A phenylalanine on a short helix is the most distinctive residue of this site on the target, a bacterial mRNA interferase. An isoleucine lies beside it, and several charged residues sit nearby. The binder is a helical minibinder of 92 residues. All structures and outcomes here are computed rather than measured, and each change in binding reflects how a structure prediction model rates that variant's interface.

Target sequence: MRPATAEPTGIRRGDVLWINCDPSVGVEPRKTRTCVVVSNDIANEFGAAITVVPTQAFSAERRSRSYMVDLRRPRSTLDEPRVANASMIMTYDRARVVSRAGRLHTDALRALDRALSLHLGLAPP

Starting binder: ASIKEMLKVAEKAKDPDKREFFKLLFKKYGKSFSHLSKEELEFVVESDRGDRAVAEFKRMLKRGASDEEIDTLLYYAMLGALYDVKLWRKSQ

Structure prediction before any mutation:
Amino acid sequence: MRPATAEPTGIRRGDVLWINCDPSVGVEPRKTRTCVVVSNDIANEFGAAITVVPTQAFSAERRSRSYMVDLRRPRSTLDEPRVANASMIMTYDRARVVSRAGRLHTDALRALDRALSLHLGLAPP
Amino acid sequence: ASIKEMLKVAEKAKDPDKREFFKLLFKKYGKSFSHLSKEELEFVVESDRGDRAVAEFKRMLKRGASDEEIDTLLYYAMLGALYDVKLWRKSQ
Repeated sequence: MRPATAEPTGIRRGDVLWINCDPSVGVEPRKTRTCVVVSNDIANEFGAAITVVPTQAFSAERRSRSYMVDLRRPRSTLDEPRVANASMIMTYDRARVVSRAGRLHTDALRALDRALSLHLGLAPP
Repeated sequence: ASIKEMLKVAEKAKDPDKREFFKLLFKKYGKSFSHLSKEELEFVVESDRGDRAVAEFKRMLKRGASDEEIDTLLYYAMLGALYDVKLWRKSQ
């Protein structure tokens, strides 16, 4: 894990970042956790904020939900078994980014696109 | 700063694409920049983020990008510029 410094540069859609989610309210993600970048790359490069979904520890039960995306290798570069929770979309100030954790490969990102569309009530990609 | 002052700052840029980009930005989002001083507007125009946004604008024009794509760039560039000014103010 890279040490925390000034905000990471070169953030792209599908990257996995350590994000300080606190302070939070209610059911919002808590603590510092890995999150998948889902904002477009114009927003990521030029904007002040990053839109993400949090990851959670993998379980078969979580994996079975339509809004959960399996990030276990080889679908991502993450060492820990995680799922992305597409129902918990958050936009965070870039200052909350601690460090880079990894990235999703194409099939996981496609699955995440479908899960996001389902959650947001949009047509399937 | 007034829209006239913003456009005057943009006009000082030597690169014609940079002049056009910042004129579009200030015309569309002048209200968002109105609390900035002349010095802060100059900081925005001469920033690294500003230069990268102008480079992307040039690429968009070359490939015939839509008005919607250009508007998307202007929106996020406005947000990023204001963020940079906040950081710069804290460093004073």

At the start, the binder's helix 4 lays Ala53 against target Phe46, and Glu56 against Ile42 and Phe46. Its Arg52 forms a salt bridge with Glu45, while Arg49 hydrogen-bonds to the backbone of Phe46 and Gly47. From binder helix 5, Thr72 meets Ile42, Leu73 meets Phe46, and Tyr76 spans Ile42, Ala43, Phe46 and Gly47. Binder Tyr83 rests on Ala48 and hydrogen-bonds to Asp93. Every substitution below is made in the binder.

## Step 1: R49Y and Y83R

Together, R49Y and Y83R give a better predicted binder than the start. Tyr49 keeps the hydrogen bond to the target's Phe46 backbone, gives up the one to Gly47, and leans on Phe46. Arg83 replaces a neutral hydrogen bond with salt bridges to target Glu7 and Asp93, and lies against Ala48, Asp93 and Arg94, despite the latter's like charge. Binder Met60 also reaches Ile42. The charge pairing is a plausible source of the gain, though this step cannot separate the substitutions. Both are kept in what becomes the current lead.

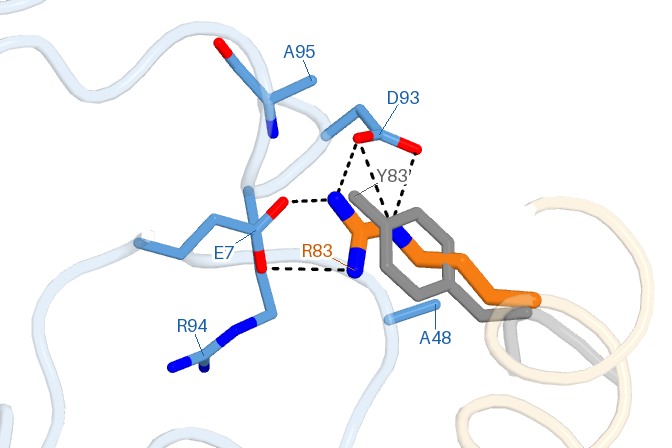
Y83R among target Glu7, Ala48, Asp93, Arg94 and Ala95, with the old side chain gray, the new one orange and the target's residues blue. Throughout, dashed lines are the polar contacts of just the one model drawn; only those that persist from model to model count as bonds in the text.

## Step 2: E56Q and L87F

With E56Q and L87F, the design is inferior by the score. Gln56 touches target Ile42 and Phe46 as the glutamate did, and Phe87 only grazes Glu7, like the leucine before it. Binder Leu73 adds a contact with Ile42. These contacts do not explain the decline, and the lead stands.

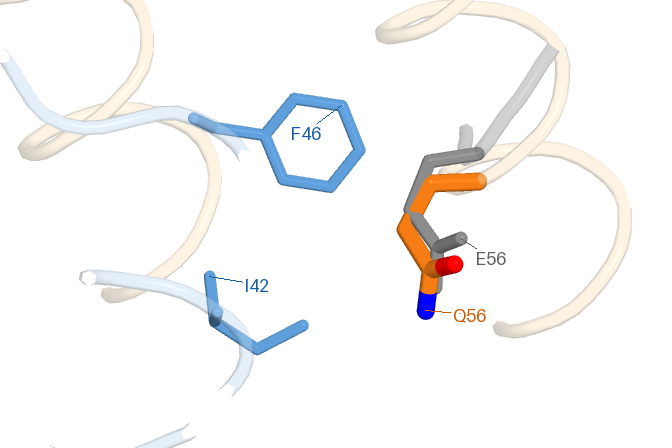
E56Q beside target Ile42 and Phe46.

## Step 3: E56P

E56P is predicted to diminish binding sharply. Position 56 trades target Ile42 for Glu45 while staying on Phe46. The binder's Arg52 loses its salt bridge to Glu45, and Arg83 comes off Arg94. Proline lacks the backbone NH that a helix needs, so it probably distorts helix 4.

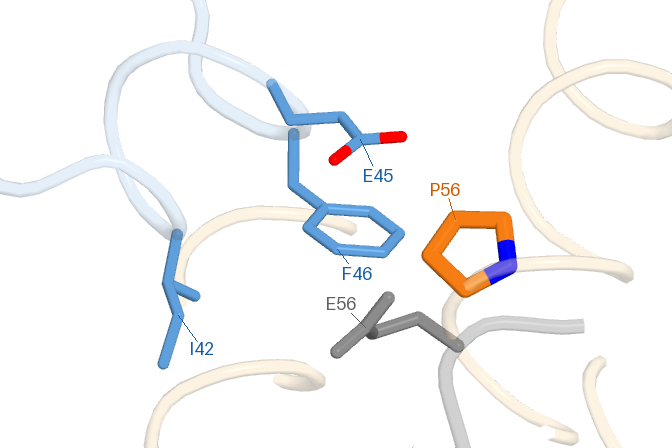
E56P with target Ile42, Glu45 and Phe46.

## Step 4: L73I, L79W and G80I

The combination of L73I, L79W and G80I is much less likely to bind, by the model, which finds no reliable placement for the binder. In the lead, Leu73 rests on target Phe46, Leu79 brushes Ala48, and Gly80 skims Phe46, Gly47 and Ala48. Added bulk at 79 and 80 may push helix 5 off this loop, but the reshaped side chain at 73 could also be responsible.

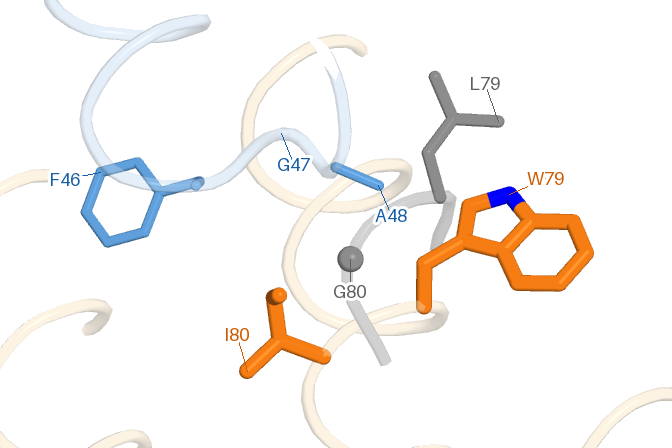
G80I and L79W near target Phe46, Gly47 and Ala48.

## Step 5: L73K

L73K is computed to be strongly unfavorable. Leucine offered a nonpolar surface to the target's Phe46 ring, and with lysine the model cannot settle on a binding mode. Burying a charge there is probably costly, and the leucine's shape may matter too.

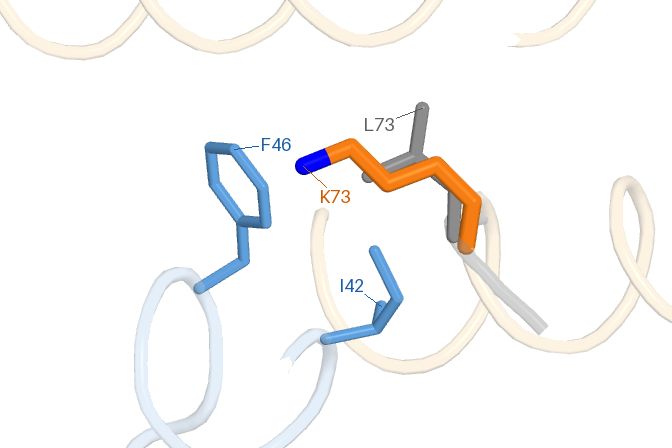
L73K near target Ile42 and Phe46, with the variant laid onto the earlier design's pose.

## Step 6: D17E and R83E

Making D17E and R83E yields a far poorer predicted binder. Position 17, in helix 2, has no lasting contact with the target in either form. Glu83 still touches Ala48, but the salt bridges to target Glu7 and Asp93 vanish, and its negative charge now sits near Asp93. Binder Leu73 picks up Ile42. Charge reversal is the likelier cause, although it is not tested alone.

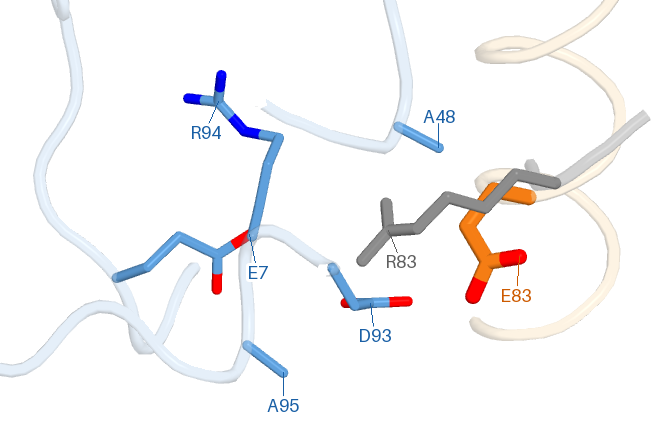
R83E among target Glu7, Ala48, Asp93, Arg94 and Ala95.

## Step 7: A53L and L73P

A53L with L73P is far inferior by the score. Both original residues press on target Phe46, and the variant has no dependable docked position. Leucine may crowd the ring while proline disrupts helix 5, and either could be enough.

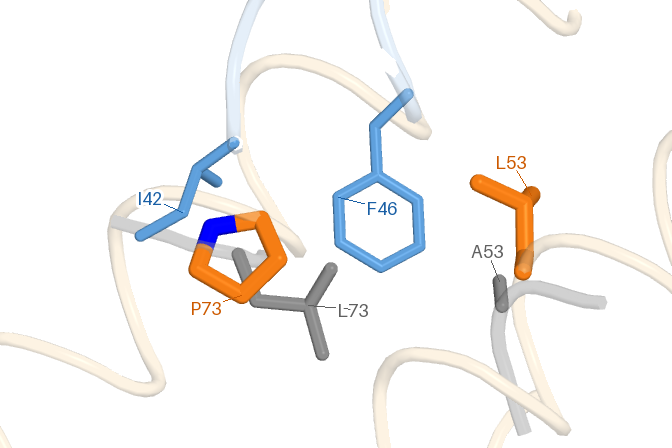
L73P and A53L beside target Ile42 and Phe46.

## Step 8: A53M and T72I

The pair A53M and T72I is predicted to diminish binding. Ala53 sat against target Phe46 and Thr72 against Ile42, whereas their replacements make only glancing contact. Larger, more hydrophobic side chains seem to fit less well here, though their separate effects are unknown. The lead is still the design from step 1.

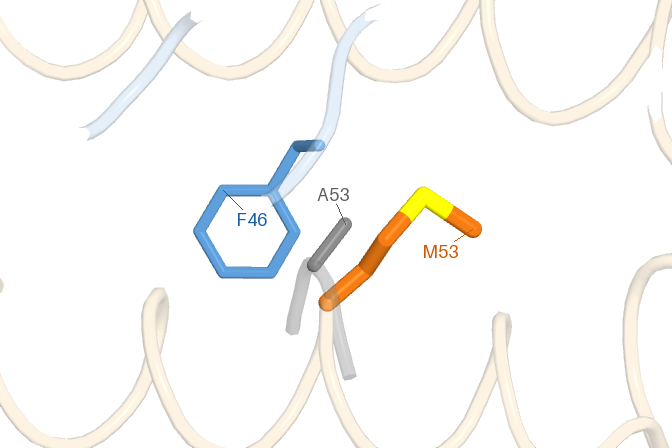
A53M next to target Phe46.

## Step 9: Y49K

Y49K makes the design more likely to bind, by the model. The tyrosine's backbone hydrogen bond and packing with target Phe46 disappear, and Lys49 only brushes Glu45, Phe46 and Gly47. Binder Leu73 gains Ile42. The contacts do not readily explain the improvement, although a positive charge near Glu45 may help. Lys49 joins the current lead.

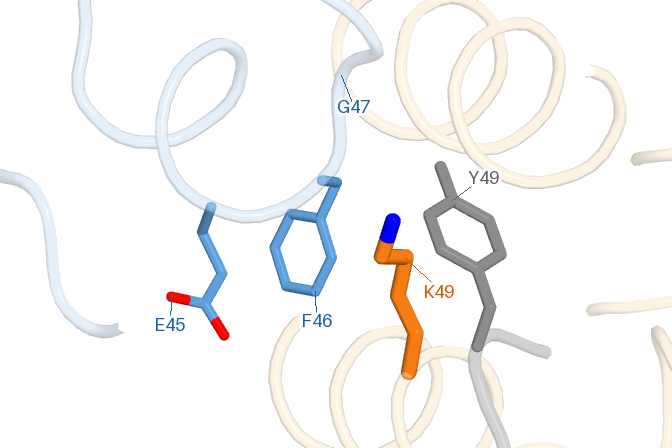
Y49K alongside target Glu45, Phe46 and Gly47.

## Step 10: L24Q, E39K and A77F

A design carrying L24Q, E39K and A77F is superior by the score. Positions 24 and 39, in helices 2 and 3, make no persistent contact with the target before or after. Phe77, like the alanine, hardly reaches target Phe46. That ring gains binder Arg52 as a partner and loses Tyr76. The interface may have settled differently, but no single substitution can be credited. All three are carried forward.

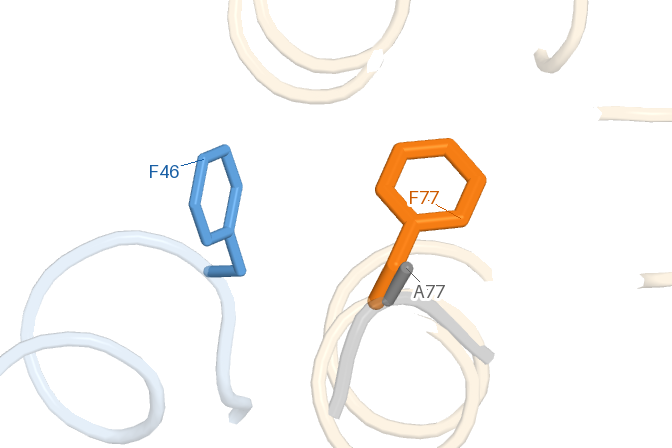
A77F near target Phe46.

## Step 11: R83K

R83K is computed to be unfavorable. Lysine keeps the contact with target Ala48 and the salt bridge to Asp93, but loses the bridge to Glu7 and the packing against Asp93 and Arg94. Positive charge alone seems insufficient: arginine's longer reach and broad guanidinium group probably let it span the acidic residues.

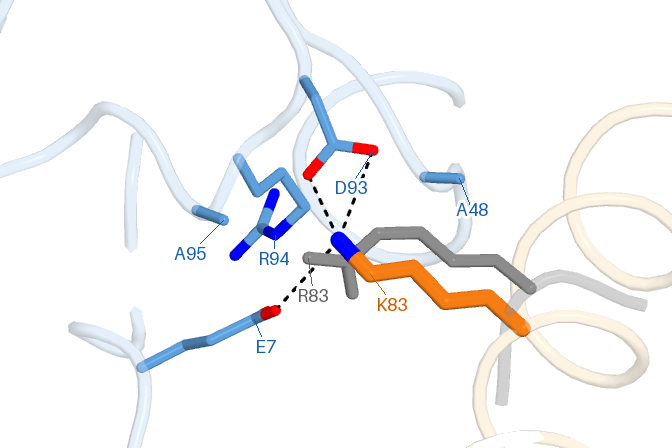
R83K among target Glu7, Ala48, Asp93, Arg94 and Ala95.

## Step 12: A53E, E56D and L87Q

Combining A53E, E56D and L87Q gives a much poorer predicted binder, with no trustworthy pose. In the lead, Ala53 and Glu56 lie on target Phe46, Glu56 also meets Ile42, and Leu87 has no stable contact. Glu53 would bring bulk and charge against the ring, and aspartate is shorter and less suited to a helix than glutamate. Either might contribute.

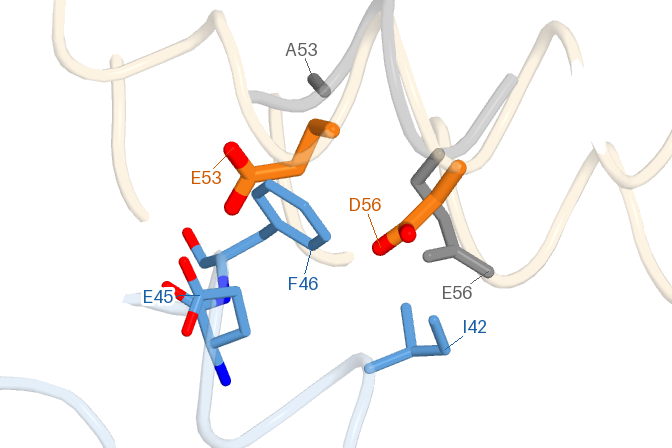
A53E and E56D near target Ile42, Glu45 and Phe46, with the variant laid onto the earlier design's pose.

## Step 13: Y76D

The model rates Y76D far less likely to bind. Tyrosine covered target Ile42, Ala43 and Gly47, whereas aspartate holds only Ala43, adding a hydrogen bond to its backbone. The binder shifts, Thr72 leaves Ile42, and Arg83 no longer lies against Asp93 or close to Arg94. A hydrogen bond apparently cannot replace broad coverage of this mostly nonpolar patch.

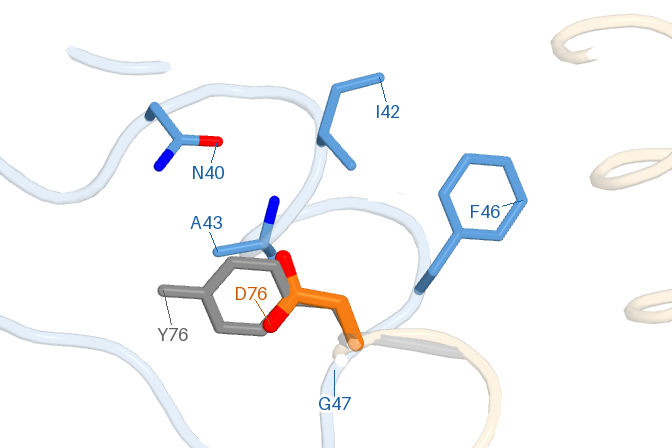
Y76D with target Asn40, Ile42, Ala43, Phe46 and Gly47.

## Step 14: A53P and Y76H

A53P and Y76H together are predicted to diminish binding greatly. Pro53 still meets target Phe46, and His76 keeps Ile42 and Ala43 while exchanging Gly47 for Phe46. Binder Arg83 slips off Arg94. These modest changes hardly account for the drop, which may reflect proline straining helix 4, the smaller and more polar ring at 76, or both.

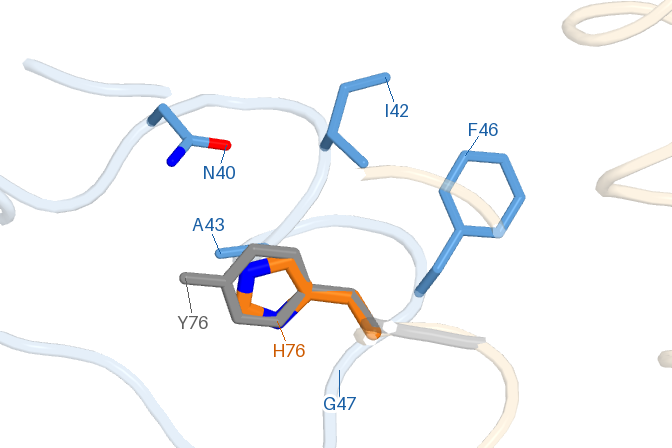
Y76H with target Asn40, Ile42, Ala43, Phe46 and Gly47.

## Step 15: Y76V

Y76V is inferior by the score. Valine retains target Ile42 and Ala43 but falls short of Gly47, and the binder's Thr72 and Arg83 lose their packing on Ile42 and Arg94, respectively. The decline is smaller than with aspartate, suggesting that nonpolar character does part of the tyrosine's job and size does the rest.

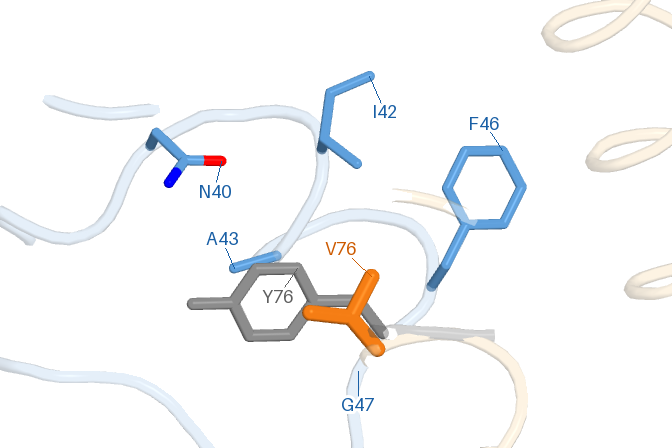
Y76V with target Asn40, Ile42, Ala43, Phe46 and Gly47.

## Step 16: A53L

On its own, A53L is computed to be highly unfavorable. Leucine touches target Phe46 as alanine did, and binder Arg52 gains packing on Glu45, but Thr72 parts from Ile42. The bigger side chain probably wedges the surfaces apart. This fits the declines in every variant that replaces Ala53, although only this one isolates the position.

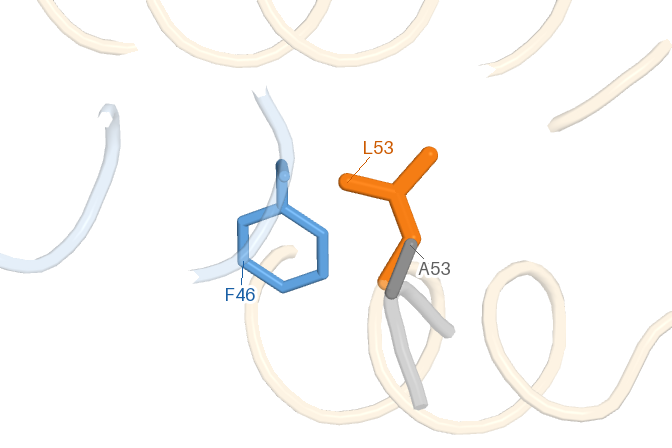
A53L next to target Phe46.

## What the target asks of a binder

The best design comes from step 10 and differs from the start by L24Q, E39K, R49K, A77F and Y83R. It is a far better predicted binder, and its interface is modelled with confidence.

Final binder: ASIKEMLKVAEKAKDPDKREFFKQLFKKYGKSFSHLSKKELEFVVESDKGDRAVAEFKRMLKRGASDEEIDTLLYYFMLGALRDVKLWRKSQ

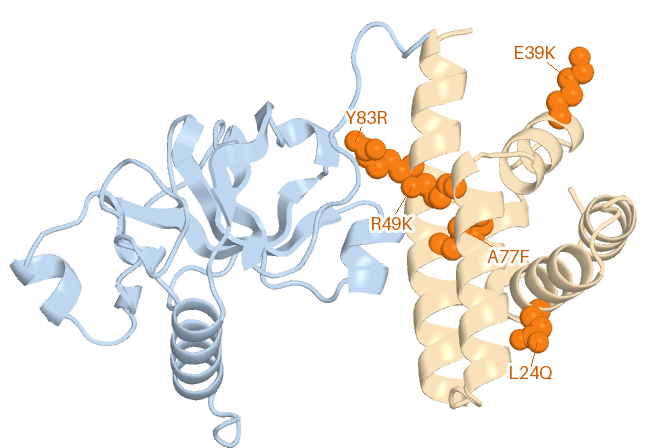
The whole final complex, with the target pale blue, the binder pale orange and the side chains that differ from the start as orange spheres.

The predictions favor a close fit around target Ile42 and Phe46. On the binder, that means a small alanine at 53, a nonpolar leucine at 73, and a large tyrosine at 76 reaching across Ala43 to Gly47. Binder Glu56, Met60 and Thr72 complete this surface.

Around it, the predictions favor positive side chains facing the target's acidic residues. Binder Arg52 pairs with Glu45, and arginine at 83 links Glu7 and Asp93, which lysine does not. At 49, lysine is preferred to tyrosine despite making little contact.

The changes to avoid, by these predictions, are proline in the contacting helices, bulk at 53, charge at 73, a smaller side chain at 76 and an acid at 83. Added bulk at 79 and 80 is also suspect, though never tested apart from a change at 73.